User: A tyrosine on one helix, accompanied by several arginines, marks this site on a ProQ/FINO family protein from Yersinia. I have a nanobody to compare mutations on.

Target: MSIMQGDWPALFNSQQPRLMTINIREDFYHDTERRALPLSHKVLCRCLRAITRSPNYLSQILMDAPRYDLDGVAHGQVTGQEYQYALECLAKMN

Starting nanobody: QVQLVESGGGSVQAGGSLRLSCAASGSTDDIDAVGWFRQAPGKEREGVAALLRSGGSTYYADSVKGRFTVSLDNAKNTVYLQMNSLKPEDTALYYCAADDNLIVINQLNTGYQYWGQGTQVTVSA

The predicted pose of the binder on its target:
Amino acid sequence: MSIMQGDWPALFNSQQPRLMTINIREDFYHDTERRALPLSHKVLCRCLRAITRSPNYLSQILMDAPRYDLDGVAHGQVTGQEYQYALECLAKMN
Amino acid sequence: QVQLVESGGGSVQAGGSLRLSCAASGSTDDIDAVGWFRQAPGKEREGVAALLRSGGSTYYADSVKGRFTVSLDNAKNTVYLQMNSLKPEDTALYYCAADDNLIVINQLNTGYQYWGQGTQVTVSA
């Protein structure tokens, strides 16, 4: 989280990441290349997986909850399928 | 670090069946989902079917529900797409795709990280 926090503060505050838009990984790739950030796609993927698989993130995936882009603008909402998958992930945590 | 190789494509008459295979190799332990996608000439790539490794849930595009079945053989690291009652509109290049973080993509979203090179399916009237 700390690596991402400096470069995308609209999504990654000090306490809790915001729910991110579907397919945001491609947006991180594009923004990283555009800004010449010293982050590989591999590092981005590993960080995103750690953030999005945490109980803190998964517990926010509720029906119709808004999702946010890199700039913190609301774009899209949680669907029923996404909610069900998040529940499965939470159930398997330990 | 995941490689995907599709096979099983070919030509068939409408109403026929084909089974596509996708053999996965490399660092596959972290893969959350495998999906099948297709792209017809002049059209955008679209999701066809997906299988979640956790729980084995499956998802299908409306255009293929009841006709296509996705399945997984863990022992062989191979995903199959059984295509029945094929129609000319199913003609396309079919891709296998895999992803290690389904939380950041939808099950049928084209944002999967790993892709095969595709196998052609042609359905004649």

Advisor: The structures and outcomes here are all computed predictions, with no binding measurements behind them. Each step mutates the incumbent, the best design so far, and is compared with it.

User: How do isoleucine 103 to leucine, valine 104 to leucine and glutamine 107 to leucine, in the binder's CDR3 loop, affect the bound state?

Advisor: It is predicted to be stabilised, and all three carry forward. Leu104 keeps the backbone hydrogen bond to target Asn23 and the Thr52 contact, adding Met20, Ile24, Arg25 and Leu48. Leu103 touches less of the target, while Leu107 settles against target Tyr85. Better hydrophobic filling is plausible, but no mutation is isolated.

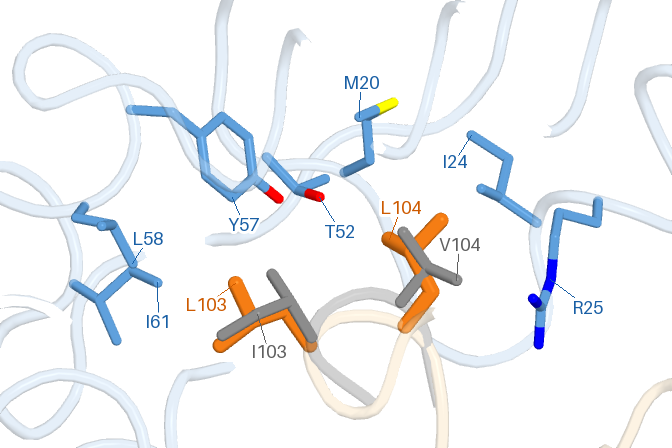
Isoleucine 103 to leucine and valine 104 to leucine, old side chains gray and new orange, with target residues including Met20, Ile24 and Thr52 in blue. In every panel, a dashed line is a polar contact in that particular model; the description keeps to bonds found in a majority of the models.

User: Do serine 54 to isoleucine in CDR2 and asparagine 101 to threonine in CDR3 impair binding?

Advisor: Yes, predicted binding is severely impaired. Ile54 still touches target Lys92 but cannot hydrogen-bond to it. Position 101 switches its hydrogen bond from target Thr52 to Arg25, which loses its salt bridge with binder Asp100.

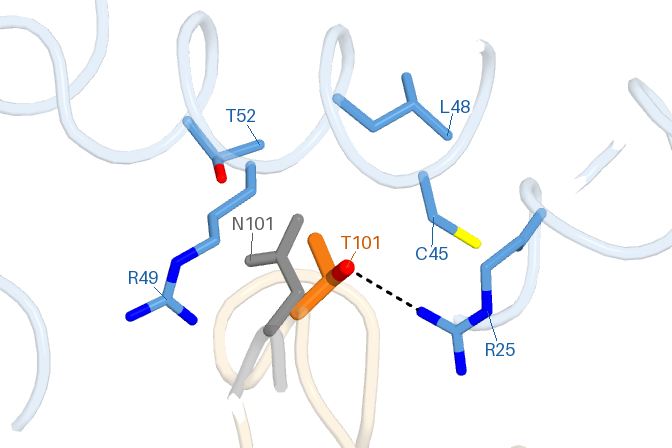
Asparagine 101 to threonine, with target Arg25, Leu48 and Thr52.

User: What affinity change is expected from threonine 28 to isoleucine in CDR1, with asparagine 101 to threonine?

Advisor: A decrease. Position 28 makes no lasting contact either way. Thr101 again bonds to target Arg25, and binder Asp100 again loses that salt bridge, so suspicion falls on the shared mutation.

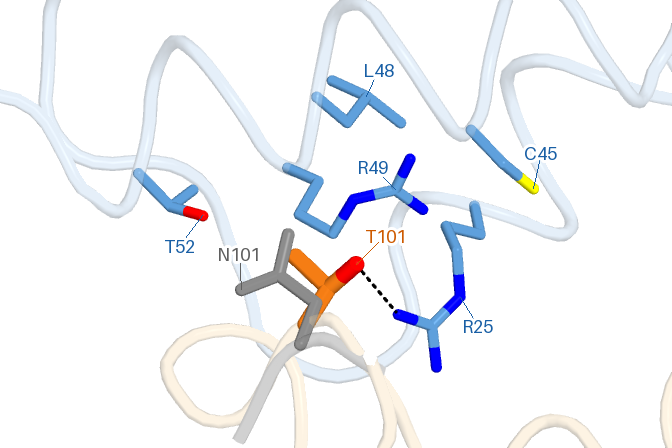
Asparagine 101 to threonine, with target Arg25, Arg49 and Thr52.

User: With leucine 102 to tryptophan in CDR3, would binding suffer?

Advisor: No, modelled binding improves, and Trp102 joins the incumbent. Its broad ring keeps target Tyr85 and reaches Cys89, which may help. Binder Asp100 also takes over from Asp32 in pairing with target Arg49.

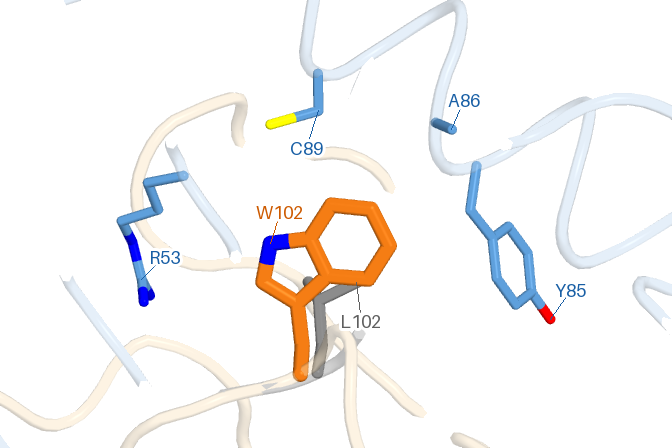
Leucine 102 to tryptophan, with target Tyr85 and Cys89.

User: Do tryptophan 102 to valine and glutamine 113 to tryptophan, both in CDR3, make a weaker binder?

Advisor: Yes, a weaker one is predicted. Val102 falls short of target Cys89, and binder Asp30 and Asp100 lose salt bridges to target Arg49, though binder Asp32 regains one. Trp113 lies against target Arg25, Glu26 and Tyr29 but gives up the Tyr29 hydrogen bond.

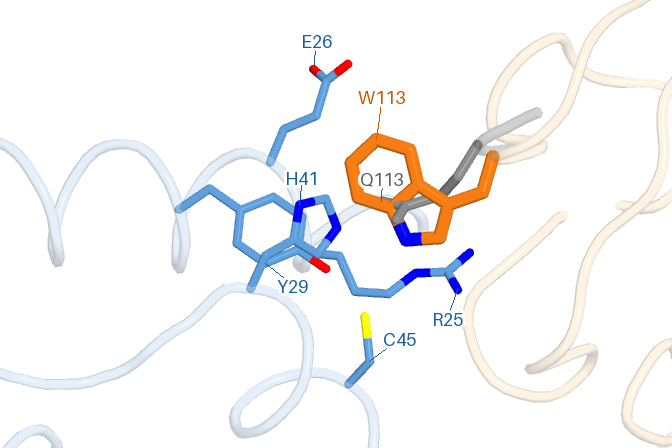
Glutamine 113 to tryptophan, with target Arg25, Glu26 and Tyr29.

User: Would tyrosine 59 to alanine in CDR2, with glutamine 113 to isoleucine, hurt the binder's grip?

Advisor: Yes, the computed grip weakens. Ala59 reaches neither target Tyr85 nor Glu88, and Ile113 cannot hydrogen-bond to target Tyr29. Either loss could matter.

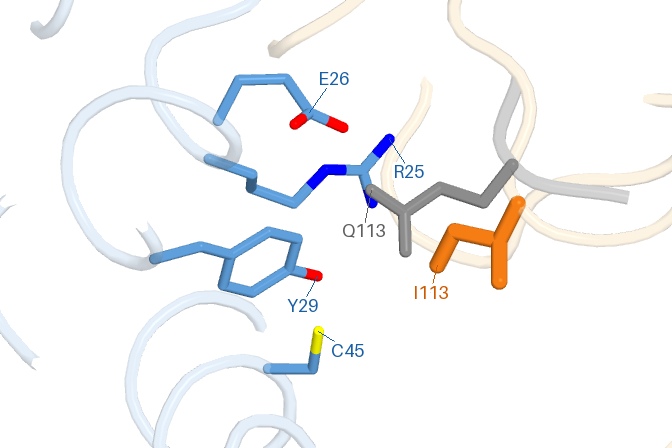
Glutamine 113 to isoleucine, with target Arg25 and Tyr29.

User: What happens to the bound state with tryptophan 102 to leucine, leucine 103 to isoleucine and leucine 104 to serine?

Advisor: It is greatly destabilised in the prediction, which finds no reliable placement for the nanobody. Leu102 and Ile103 both occur in the starting design, so the likeliest cause is small, polar Ser104 facing the target's hydrophobic pocket.

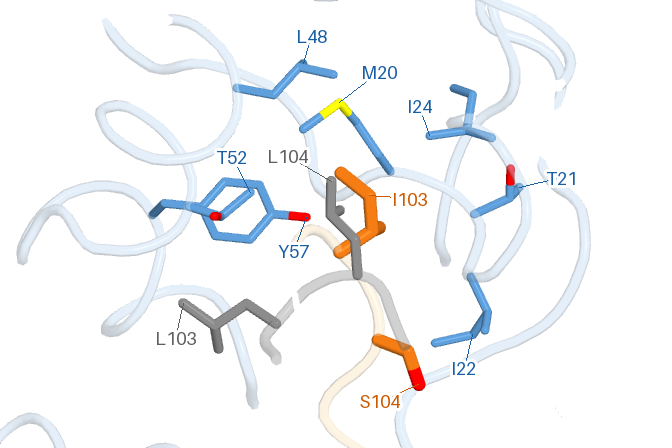
Leucine 103 to isoleucine and leucine 104 to serine, with target Met20, Ile24 and Leu48.

User: Does aspartate 32 to glutamate in CDR1 impair binding?

Advisor: Yes, predicted binding is impaired. Both acids form a salt bridge with target Arg53, so the contacts leave this unexplained.

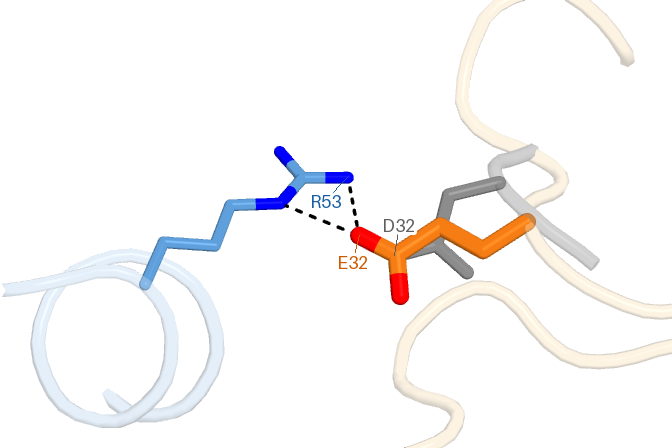
Aspartate 32 to glutamate, with target Arg53.

User: How is affinity expected to change with aspartate 32 to asparagine, aspartate 100 to glycine and asparagine 101 to glutamine?

Advisor: It falls sharply, and the modelled arrangement becomes uncertain. The incumbent's two aspartates pair with target Arg25, Arg49 and Arg53, so removing their charges probably costs attraction. The longer Gln101 may also disturb the hydrogen bond to target Thr52.

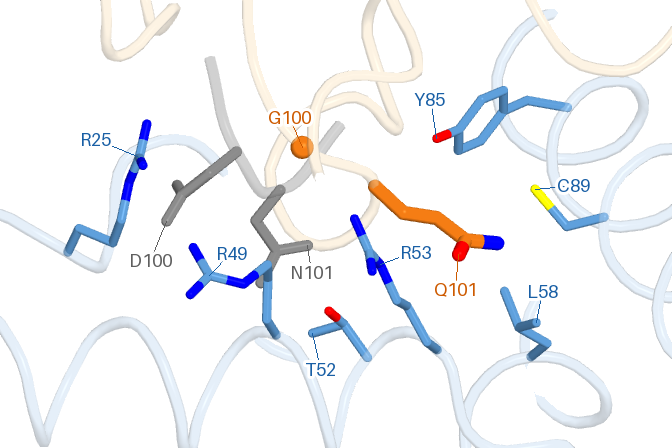
Aspartate 100 to glycine and asparagine 101 to glutamine, with target Arg25, Arg49 and Thr52.

User: Would binding suffer from glycine 55 to arginine in CDR2 and isoleucine 105 to leucine in CDR3?

Advisor: Yes, it is predicted to suffer. Arg55 gains a salt bridge to target Glu88, and position 105 stays peripheral. However, binder Asn101 and Gln113 lose their packing against target Arg49 and Arg25, respectively.

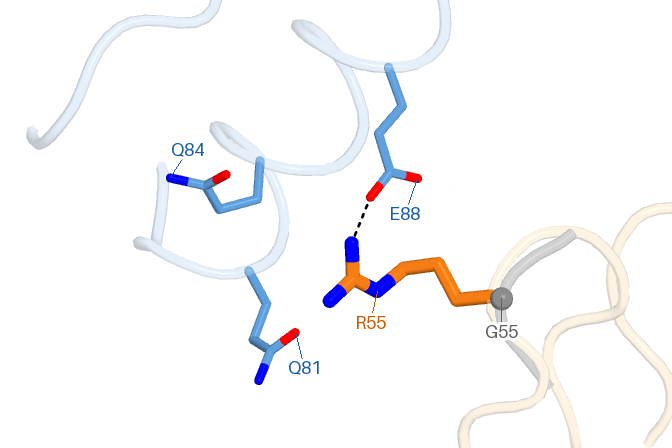
Glycine 55 to arginine, with target Gln81, Gln84 and Glu88, the old binder overlaid on the new pose.

User: Is the binder weaker with glycine 55 to arginine and tyrosine 59 to histidine?

Advisor: Yes, weaker as modelled. Arg55 rests against target Glu88 and Lys92, while His59 keeps target Tyr85 but trades the Glu88 hydrogen bond for one to Gln81. Arg55 is common to both steps, though never tested alone.

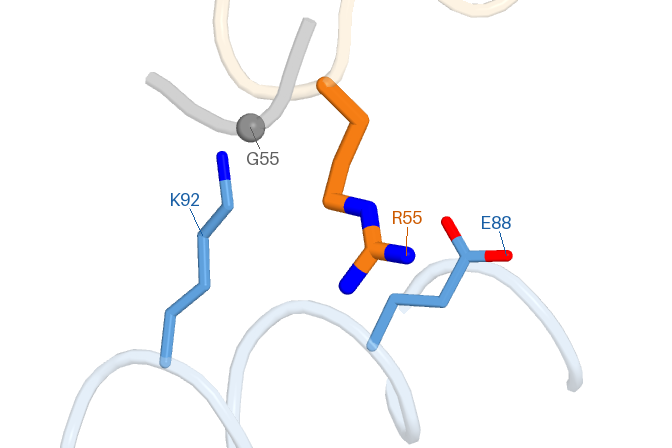
Glycine 55 to arginine, with target Glu88 and Lys92.

User: Would leucine 104 to tyrosine hurt the grip?

Advisor: Yes, predicted binding weakens greatly, and no dependable complex emerges. Leucine fits among target Met20, Ile24 and Leu48, where a bulky ring with a hydroxyl probably cannot.

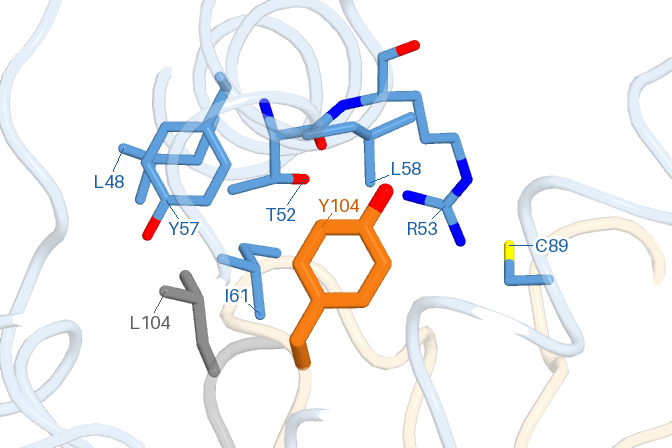
Leucine 104 to tyrosine, overlaid on the earlier design's pose, with target Leu48, Thr52 and Tyr57.

User: How do serine 54 to isoleucine and tyrosine 59 to isoleucine affect the bound state?

Advisor: The modelled complex is stabilised, and both carry forward. Ser54 has no stable contact in the incumbent, whereas Ile54 meets target Cys89 and Lys92. Ile59 only grazes target Tyr85, but binder Ser57 now lies against that ring, and binder Asp30 pairs with target Arg53. These gains may outweigh the tyrosine's lost contacts.

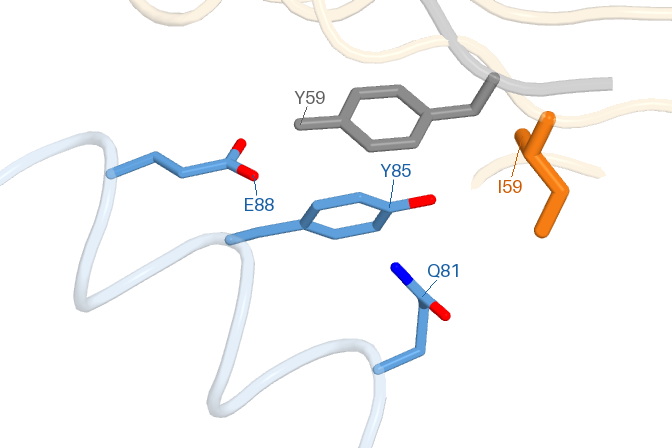
Tyrosine 59 to isoleucine, with target Gln81, Tyr85 and Glu88.

User: Do isoleucine 54 to tyrosine, aspartate 100 to valine and leucine 103 to methionine impair binding?

Advisor: Yes, computed binding is impaired. Tyr54 loses hold of the target, and Val100 cannot form salt bridges to target Arg25 and Arg49. Met103 adds target Arg53 and Leu58, evidently without compensating.

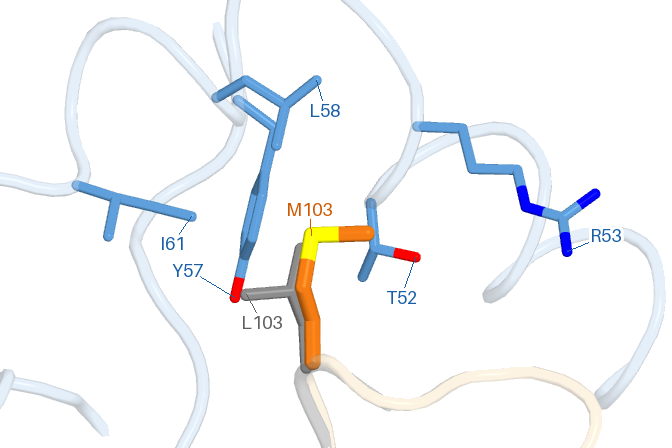
Leucine 103 to methionine, with target Arg53, Tyr57 and Leu58.

User: What is the expected affinity change for isoleucine 54 to phenylalanine with asparagine 101 to valine?

Advisor: A large decrease. Phe54 keeps target Cys89 and Lys92 and adds Tyr85, but binder Ser57 loses its contacts with target Tyr85 and Glu88. Val101 cannot hydrogen-bond to target Thr52, a loss shared with the Thr101 variants and a plausible contributor.

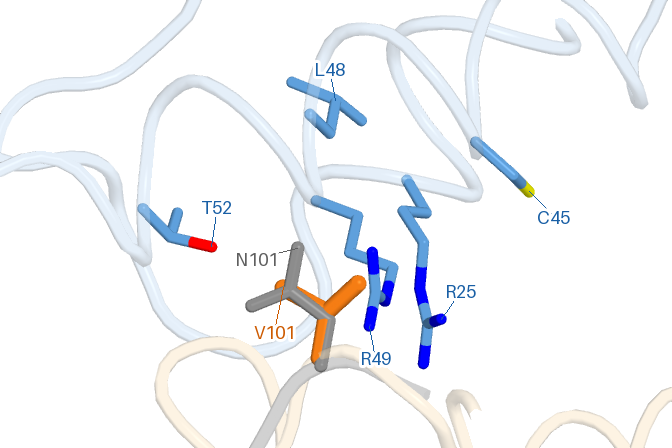
Asparagine 101 to valine, with target Arg49 and Thr52.

User: Would binding suffer with aspartate 99 to tyrosine, leucine 103 to phenylalanine and leucine 104 to aspartate, all in CDR3?

Advisor: Yes, badly, according to the prediction, which cannot place the binder with confidence. Tyr99 removes a charge that pairs with target Arg25, and Asp104 brings one to the hydrophobic pocket. Both look costly, and Phe103 may add crowding.

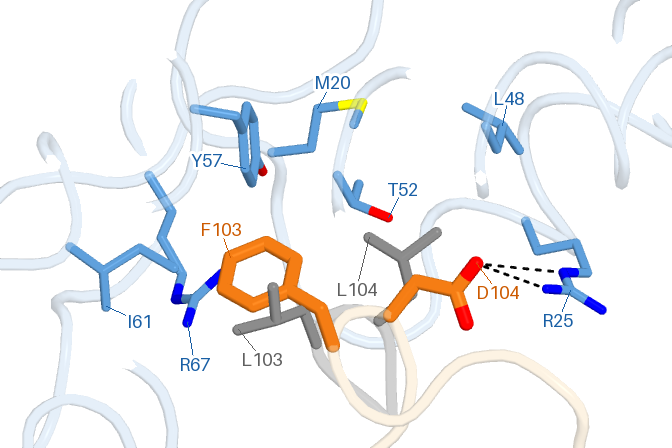
Leucine 103 to phenylalanine and leucine 104 to aspartate, with target Met20, Leu48 and Tyr57.

User: Do aspartate 32 to glutamate and tryptophan 102 to proline make a weaker binder?

Advisor: It is predicted to be stronger, in fact, and both join the incumbent. Glu32 leaves target Arg53 to touch and hydrogen-bond with Tyr85. Pro102 stays on that ring, and binder Ile54 and Leu103 now reach it too. Since Glu32 alone loses in an earlier step, its effect may depend on its neighbours, perhaps through proline reshaping the loop.

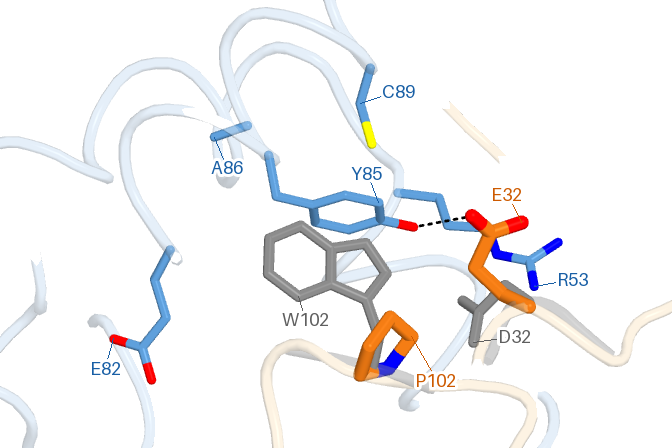
Aspartate 32 to glutamate and tryptophan 102 to proline, with target Arg53, Tyr85 and Cys89.

User: Would leucine 104 to valine hurt the grip?

Advisor: Yes, the expected grip weakens. Valine keeps the backbone bond to target Asn23 and touches Ile24, but loses Met20, Arg25, Leu48 and Thr52. It seems too short to fill the pocket.

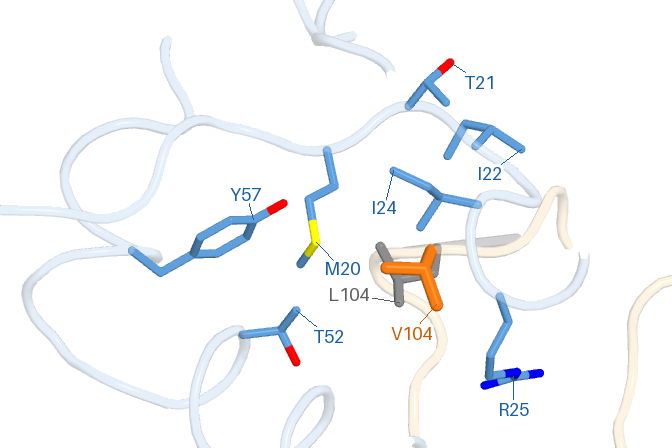
Leucine 104 to valine, with target Met20, Ile24 and Thr52.

User: What do isoleucine 54 to valine and proline 102 to lysine do to the bound state?

Advisor: It is predicted to be strongly destabilised. Val54 loses target Tyr85, Glu88 and Cys89 and merely brushes Lys92. Lys102 still meets target Tyr85, but binder Glu32 and Leu52 no longer press against it, suggesting that this cluster loosens.

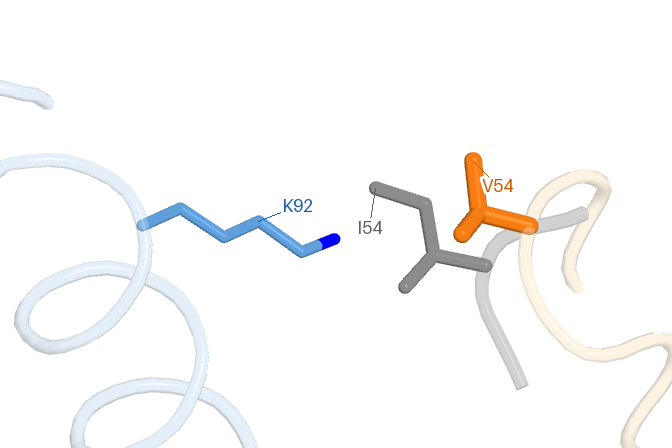
Isoleucine 54 to valine, with target Lys92, the old binder overlaid on the new pose.

User: Which design is best overall?

Advisor: The incumbent carrying Glu32, Ile54, Ile59, Pro102, Leu103, Leu104 and Leu107 is predicted to be far better than the start, with a confidently modelled interface.

Final nanobody: QVQLVESGGGSVQAGGSLRLSCAASGSTDDIEAVGWFRQAPGKEREGVAALLRIGGSTIYADSVKGRFTVSLDNAKNTVYLQMNSLKPEDTALYYCAADDNPLLINLLNTGYQYWGQGTQVTVSA

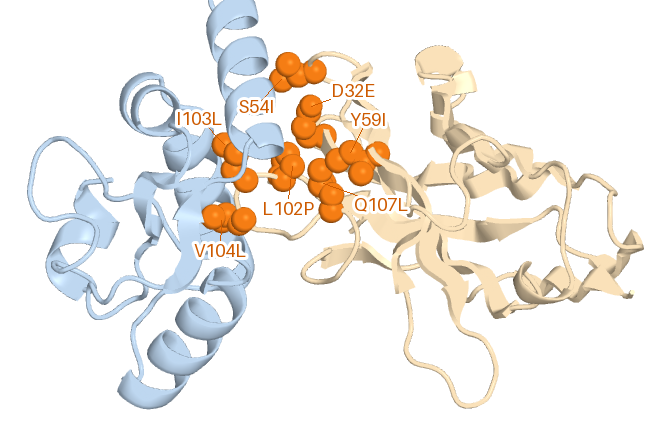
The final complex, target pale blue and binder pale orange, with side chains that differ from the start as orange spheres.

User: What does this target want from a binder?

Advisor: The predictions most clearly favor leucine at binder position 104, filling the pocket by target Met20, Ile24 and Leu48 while its backbone bonds to Asn23. They favor acids at binder positions 30, 99 and 100 facing the target's arginines, and Asn101 hydrogen-bonding to target Thr52. Around target Tyr85, they favor close packing by binder Glu32, Ile54, Pro102 and Leu103, a combination whose members are not individually established.

They argue against shrinking or enlarging Leu104. On the less direct evidence of combined mutations, they also disfavor making that position polar, neutralising the CDR3 aspartates, replacing Asn101 or Gln113, putting arginine at 55, and exchanging Ile54 for valine or an aromatic residue.